# A nanobody interface with a TonB-dependent receptor plug domain-containing protein

The target was a TonB-dependent receptor plug domain-containing protein from Flavobacterium.

Target sequence: MRTIIIAIISLLSFSMHSQNRYELQDQGKDKFYLSDFITQMADRKIIKTEPIIVIDGKPYRFQDLEKEKLPLYKNQIEKITLLDREKGIAIYGNFAEGGVVIVTTNKKENSGSHE

Starting nanobody, numbered sequentially rather than by an antibody scheme: QVQLQESGGGLVQAGGSLRLSCAASGRIDRYDFLGWYRQAPGKEREFVATISRTGNTMYADSVKGRFTISRDNAKNTVYLQMNSLKPEDTAVYYCAAIKLTPGDNDLGLYFLSIYWGQGTQVTVSS

Predicted starting complex, target first:
């Protein structure tokens, strides 16, 4: 009885956090496009599960995404790239302990790497 | 390769202000990030502030609200306004220009090139 209750509480906590922060503005399965990528890269130990997201140079910290979805649709994404923890920390300090996910969008206003 | 030269360091009393400047030998709008970093004696270099090509900034928690990074692309100069200075802000301050280059790998990883200035000493007395 006690063991089952403890396991249920742990599973619920984990599910709530991972589902809400990296969802895109899309409907249906497309909203999980980025979160699925992050999970895959964290499973490969390239980043952790709570990376900073940088959209066209604008950083979004994990804490910033607690209440609101990323201002991003799947069809806006031209490229997703990574900085490992060391390089991320060199740019953003401890905010990048989980690594950095860099999103380049179809908007051409400020993307040097899109070129 | 850009060359960077810091100026504006010096001795200041706690609570005071300084403005650091970093003059670049070339165009700064070609770099993905410009930043300020500092190193106190016997410690590792630490992040202070960055500004992206589009003007987005980030600050270390220890300086947020007191320091402001800015850039002037026409003058090829980056600035650090330091207010409400504390003795723990004492360090050599370095300007950096940072360029991301795509790597040749299936993970989409970037190479990071950092071009450092020579540093300027900031000393905050009690």
């Amino acid at each position: 009885m006690r063991t089952i209750i403890i396991a249920i509480i742990s599973l619920l906590s984990f599910s709530m956090h991972s589902q809400n922060r990296y969802e895109l503005q899309d409907q249906g399965k497309d909203k999980f496009y980025l979160s699925d990528f992050i999970t895959q890269m964290a499973d490969r130990k390239i980043i952790k599960t709570e990376p900073i997201i940088v959209i066209d140079g604008k950083p979004y910290r994990f804490q910033d995404l607690e209440k609101e979805k990323l201002p991003l649709y799947k069809n806006q994404i031209e490229k997703i790239t990574l900085l490992d923890r060391e390089k991320g920390i060199a740019i953003y300090g401890n905010f990048a302990e989980g690594g950095v996910v860099i999103v380049t969008t179809n908007k051409k206003e400020n993307s040097g790497s899109h070129e | 390769q850009v060359q960077l030269q810091e100026s504006g360091g010096g001795l200041v009393q706690a609570g005071g202000s300084l403005r650091l400047s970093c003059a670049a030998s070339g165009r700064i709008d070609r770099y993905d990030f410009l930043g300020w970093y500092r190193q106190a004696p016997g410690k590792e270099r630490e992040f202070v502030a960055t500004i992206s090509r589009t003007g987005n900034t980030m600050y270390a928690d220890s300086v947020k609200g007191r320091f402001t990074i800015s850039r002037d692309n026409a003058k090829n100069t980056v600035y650090l306004q330091m207010n409400s200075l504390k003795p723990e802000d004492t360090a050599v301050y370095y300007c950096a220009a940072i360029k991301l280059t795509p790597g040749d790998n299936d993970l989409g990883l970037y190479f990071l090139s950092i071009y450092w200035g020579q540093g300027t000493q900031v000393t905050v007395s009690s």

All structures and binding effects here were computed, so experiments might show something different.

## CDR2 and CDR3 side chains

Trial 1 made R53N in the starting nanobody, which served as the first template. R53, in CDR2, had no stable contact with the target. Predicted affinity was essentially unchanged, and the mutation was not kept. Asparagine found no partner either, suggesting that this side chain contributed little.

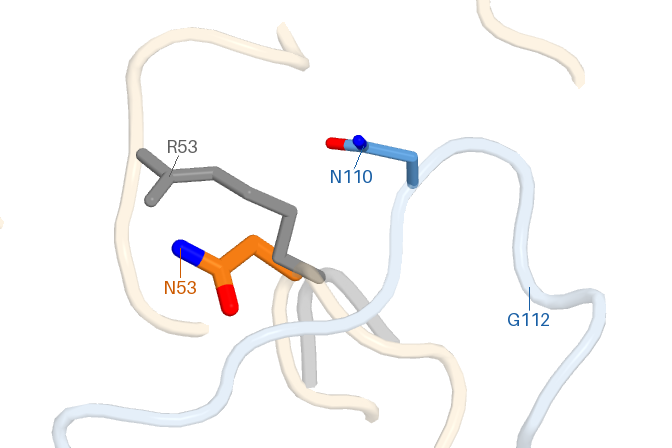
R53N is shown with target N110 and G112, with the old side chain in gray, the new one in orange and target residues in blue. Each close-up shows one of several predicted models, with close polar atoms joined by dashes; the text goes by what most predictions agree on, which may be fewer bonds.

Trial 2, T50M, replaced a CDR2 threonine that rested against target I91. The modelled interface deteriorated sharply, and the template stayed. The variant could not be placed reliably on the target, so its contacts were unknown. Methionine was probably too long for the space that threonine occupied.

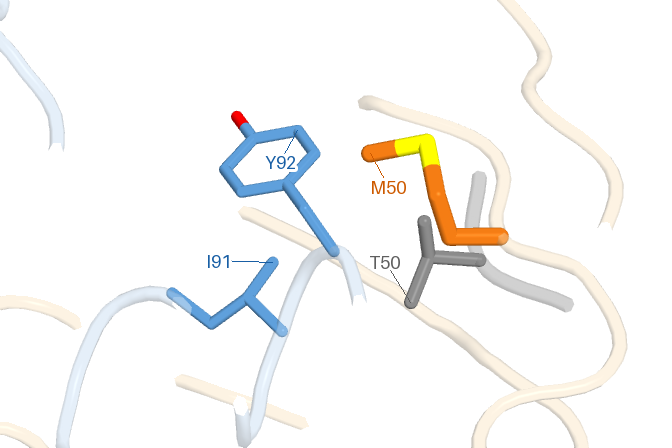
T50M is shown with target I91 and Y92.

Trial 3 combined T50R+L109I. T50 touched target I91, while L109 in CDR3 lay against target L82. The pair was predicted to weaken binding greatly and was dropped. No dependable bound arrangement emerged. A long, charged arginine would plausibly fit poorly beside isoleucine, although the change in branching at position 109 may also have mattered.

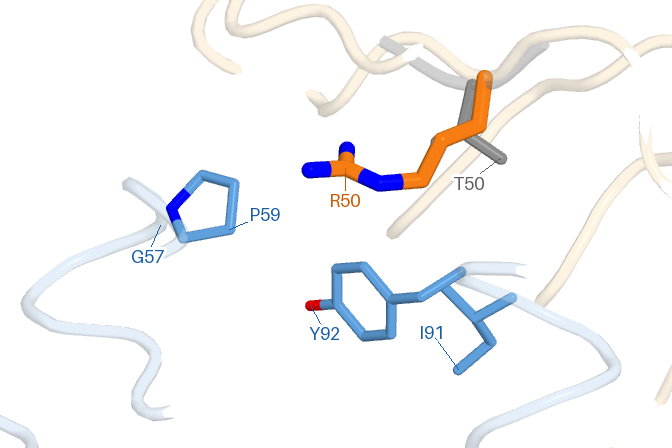
T50R is shown with target G57, P59, I91 and Y92.

In trial 4, R53K+L112Y, the arginine had no steady partner, whereas L112 in CDR3 contacted K87 and I91 on a target helix. Predicted affinity decreased steeply, so neither mutation was retained. The binding geometry became uncertain. Since position 53 had tolerated asparagine, crowding of the helix by tyrosine was the likelier cause, though it was not tested alone.

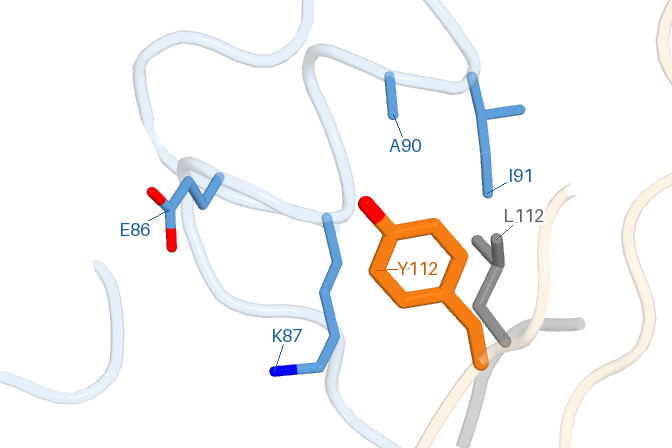
L112Y is shown with target E86, K87, A90 and I91.

## Facing the target's loops, strands and helices

Trial 5 introduced N56E in CDR2, where asparagine lay against target G57 and K58. The modelled interface was about as good as before, and the template remained. Glutamate touched the same two residues. It formed no salt bridge with the lysine, a reminder that neighbouring opposite charges need not pair.

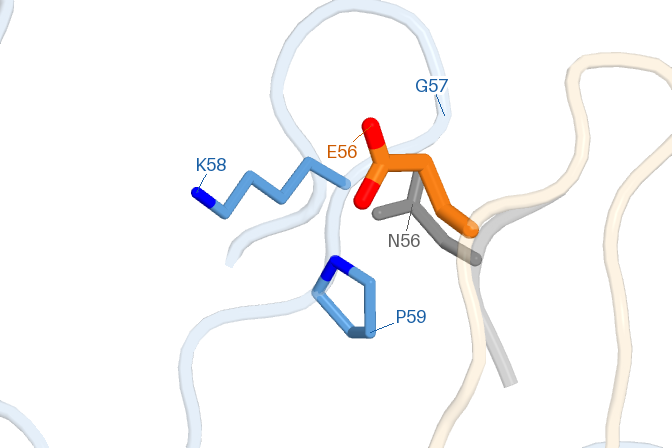
N56E is shown with target G57, K58 and P59.

Trial 6 was F33Y+T50E. F33 in CDR1 contacted target I91 and Y92, and T50 shared the contact with I91. The combination was expected to reduce affinity severely and was set aside. No trustworthy complex was obtained. Both mutations added polar groups beside a hydrophobic patch, where shedding water may have been costly, but their effects could not be separated.

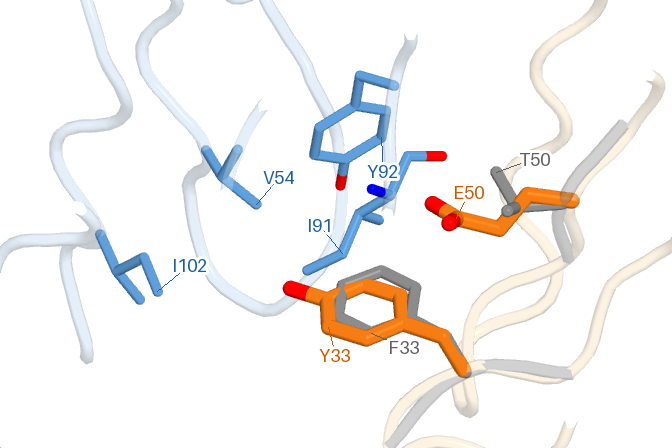
F33Y+T50E is laid onto the template's pose, with target V54, I91, Y92 and I102.

Trial 7, N56L+L112I, altered the asparagine beside target G57 and K58 and the leucine against target K87 and I91. Predicted affinity decreased, and the pair was not carried forward. The nanobody's placement was unreliable. Either a bulky hydrophobic group at position 56 or branching nearer the backbone at position 112 could have disturbed the fit.

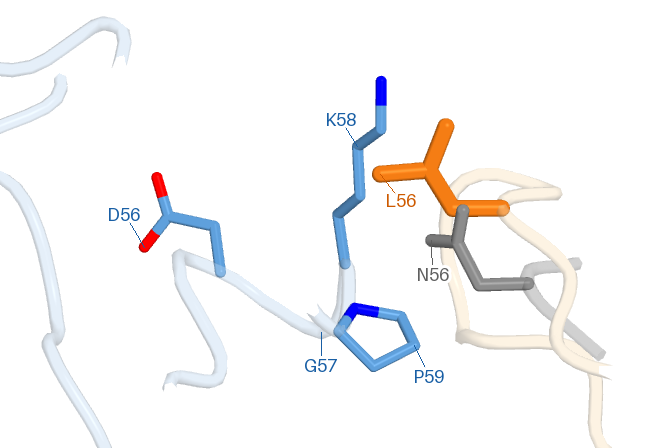
N56L is shown with target D56, G57, K58 and P59.

Trial 8 used N56A to shorten the same neighbour of target G57 and K58. This was expected to leave affinity much the same, and the template was unchanged. Alanine retained only the contact with target K58, so the asparagine's amide apparently added little.

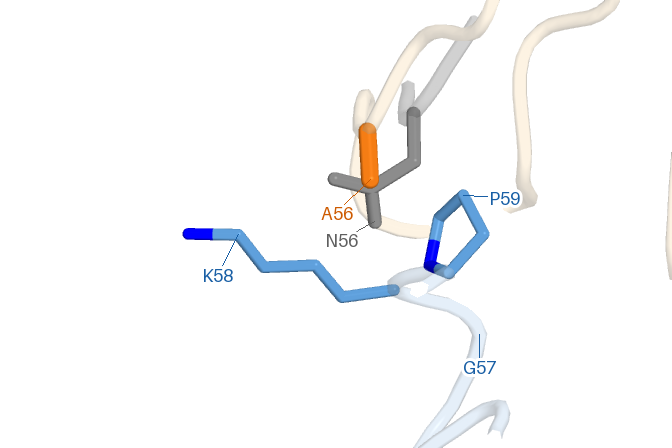
N56A is shown with target G57, K58 and P59.

Trial 9 tested T50F+Y110H. T50 met target I91, while Y110 in CDR3 touched target T81 and L83 and made a backbone hydrogen bond with target L82. The modelled interface deteriorated greatly, and both mutations were discarded. New contacts could not be assigned with confidence. Phenylalanine may have crowded position 50, as methionine seemed to, but a cost from histidine could not be excluded.

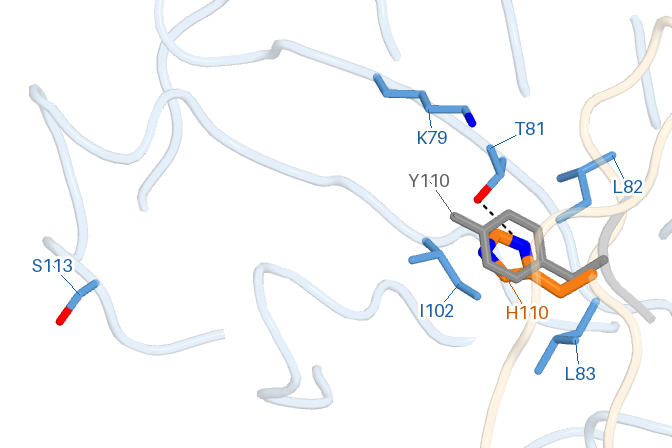
Y110H is shown with target K79, T81, L82, L83, I102 and S113.

Trial 10 placed S52P in CDR2, at a serine that only grazed target G57. Binding was predicted to weaken substantially, so serine stayed. The variant had no well-defined position on the target. Proline removes both the hydroxyl and the backbone NH and restricts backbone angles, any of which might have upset the loop.

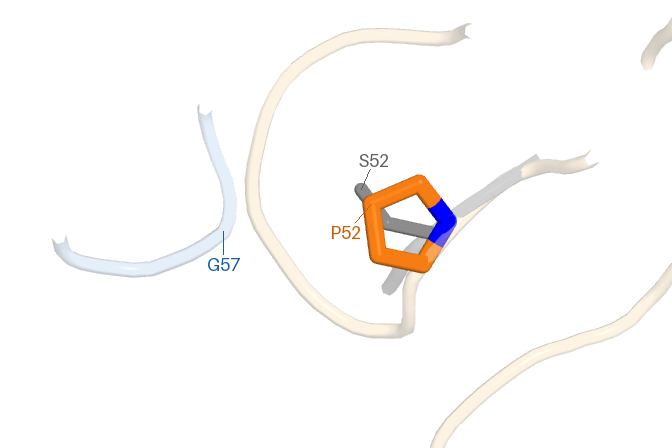
S52P is shown with target G57.

Trial 11, N56G, removed the side chain that contacted target G57 and K58. Predicted affinity increased greatly, and this variant became the template. Glycine only brushed target G57 and P59, while nanobody K64 no longer sat close to the like-charged target R61. Because alanine and glutamate had made little difference, the benefit was probably specific to glycine. Its wider range of backbone angles, or its lack of a beta carbon, may have let CDR2 settle more comfortably.

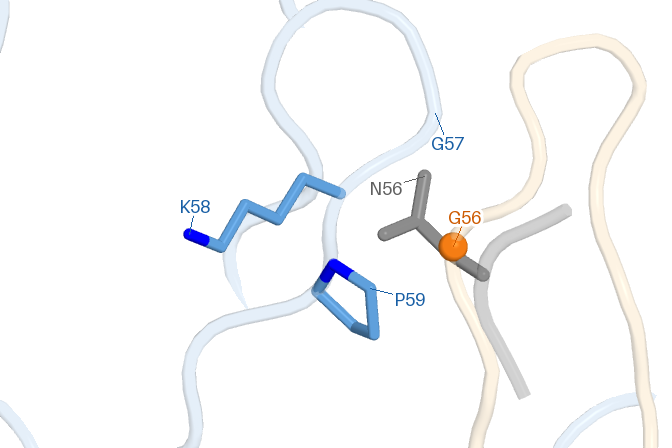
N56G is shown with target G57, K58 and P59.

## Contacts across the three CDRs

Trial 12 added F33I+F111K to the template carrying G56. F33 had rested on target I91 and Y92, whereas F111 in CDR3 had no persistent contact. The modelled interface improved, and both mutations entered the template. I33 touched only target I91, and K111 lightly touched target K87. Framework Y37 gained packing against target I91 but lost its hydrogen bond to the backbone of target A90, and T50 lost contact with target I91. The smaller isoleucine may have allowed repacking around the helix, although neither mutation could be credited alone.

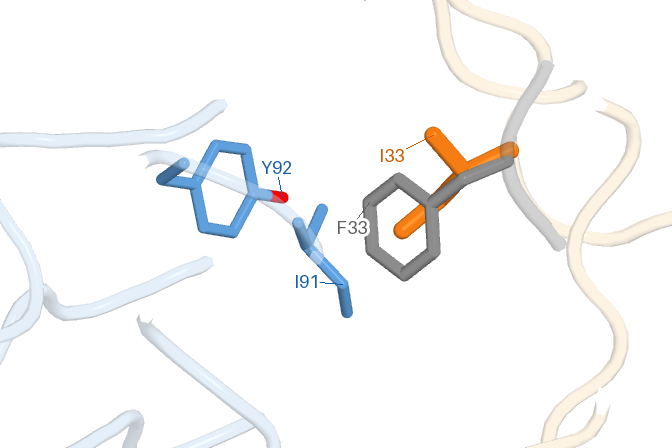
F33I is shown with target I91 and Y92.

Trial 13 made T57L at a CDR2 position in marginal contact with target P59. Predicted affinity held about level, and threonine was retained. Leucine made the same faint contact, so its extra hydrophobic surface probably went unused.

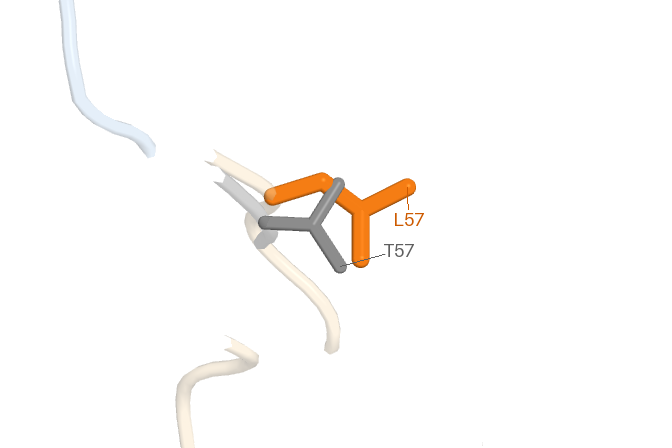
T57L is shown with no target residue near enough to be drawn.

Trial 14 combined Y59L+L112A. Y59 in CDR2 skimmed target F95, and L112 lay across target K87 and I91. The pair was expected to reduce affinity and was not adopted. L59 still skimmed target F95, but A112 reached only target K87.

Other CDR3 contacts shifted too. L100 left target L83, and G108 lost its backbone bond with target L82. Y110 gave up a hydrogen bond to target K79, while gaining a backbone bond with target D84 and packing against target L83 and I102. Shortening L112 plausibly removed an anchor for the loop, though Y59L may have contributed.

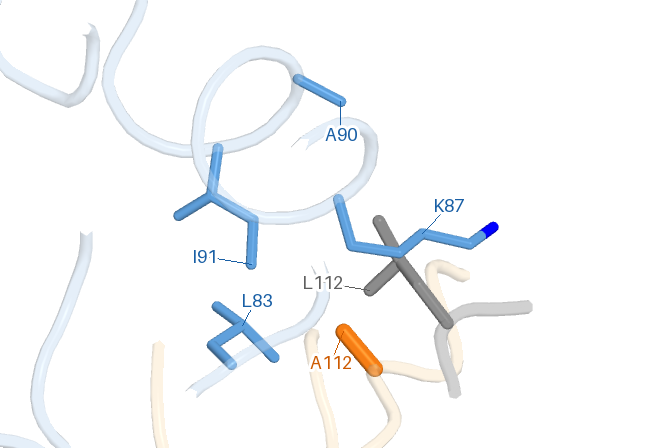
L112A is shown with target L83, K87, A90 and I91.

Trial 15 was Y110L. In the template, this tyrosine hydrogen-bonded to target K79, touched target T81 and paired its backbone with target L82. The mutation was predicted to strengthen binding and joined the template. Leucine preserved the last two interactions and lost the bond to the lysine. The contacts alone did not explain the gain, although a smaller aliphatic side chain may have fitted more easily beside the strand.

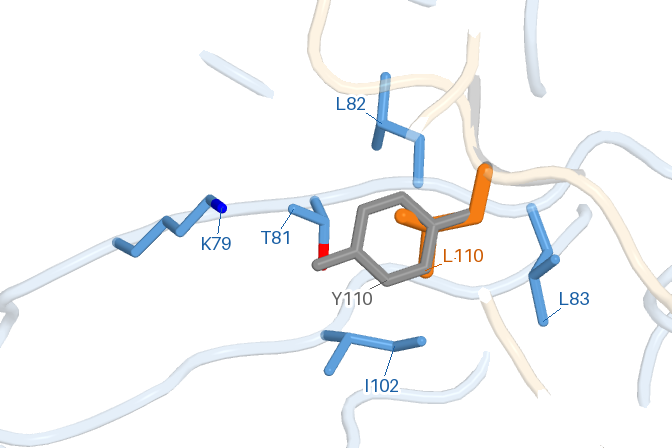
Y110L is shown with target K79, T81, L82, L83 and I102.

Trial 16 made S52N, at a serine that by now sat against target G57 and hydrogen-bonded to its backbone. Predicted affinity decreased, and the template kept serine. Asparagine made the same kinds of contact, leaving the cause unclear. Together with the proline result, this suggested a site suited to serine's small size and hydroxyl group.

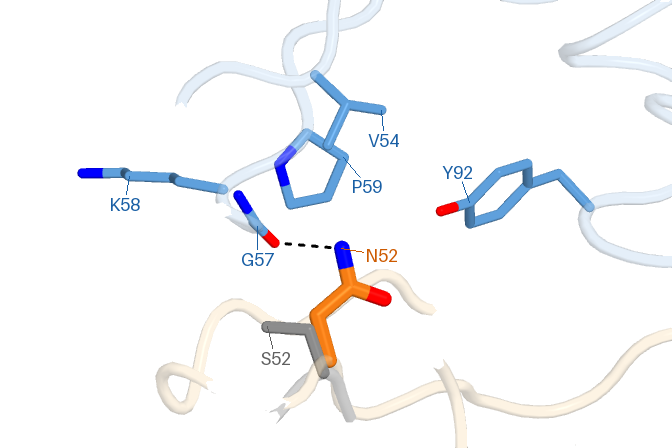
S52N is shown with target V54, G57, K58, P59 and Y92.

## The interface as a whole

The best design carried F33I+N56G+Y110L+F111K. Its predicted affinity was far higher than that of the starting nanobody, and its interface was modelled with confidence.

Final sequence: QVQLQESGGGLVQAGGSLRLSCAASGRIDRYDILGWYRQAPGKEREFVATISRTGGTMYADSVKGRFTISRDNAKNTVYLQMNSLKPEDTAVYYCAAIKLTPGDNDLGLLKLSIYWGQGTQVTVSS

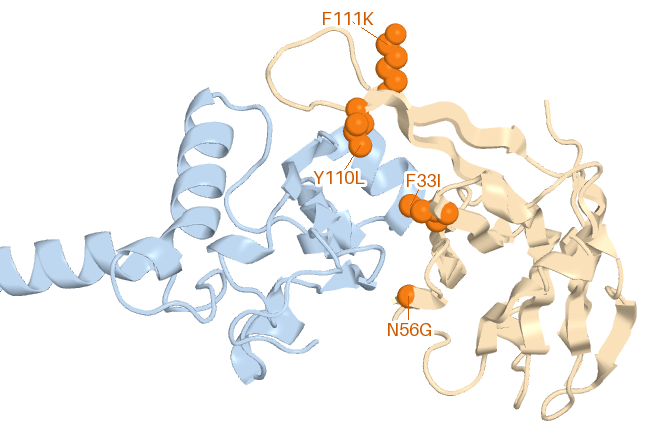
The final complex is shown with the target in pale blue, the nanobody in pale orange and the side chains that differ from the start as orange spheres.

The predictions favored hydrophobic cover over target I91, Y92 and F95. Nanobody I33, Y37, I98 and L112 surrounded target I91, with Y37 also bonding to its backbone. F47 and M58 covered both target aromatics, and the compact T50 met target Y92. At the edge, nanobody D61 formed a salt bridge with target R61. Several of these positions were never varied, so their importance was inferred from contacts alone.

Along target T81 to L83, the favored arrangement combined backbone hydrogen bonds from nanobody G108 and L110 with leucine packing from positions 100, 109 and 110. Near target D56 and G57, the predictions favored small CDR2 residues: glycine at 56, with S52 and T54 bonding to the target backbone.

The predictions argued against proline or asparagine at nanobody position 52 and against large or charged residues at position 50, although only methionine was tested there alone. They also favored keeping leucine at 112, since every variant that replaced it fared worse, albeit always alongside a second mutation.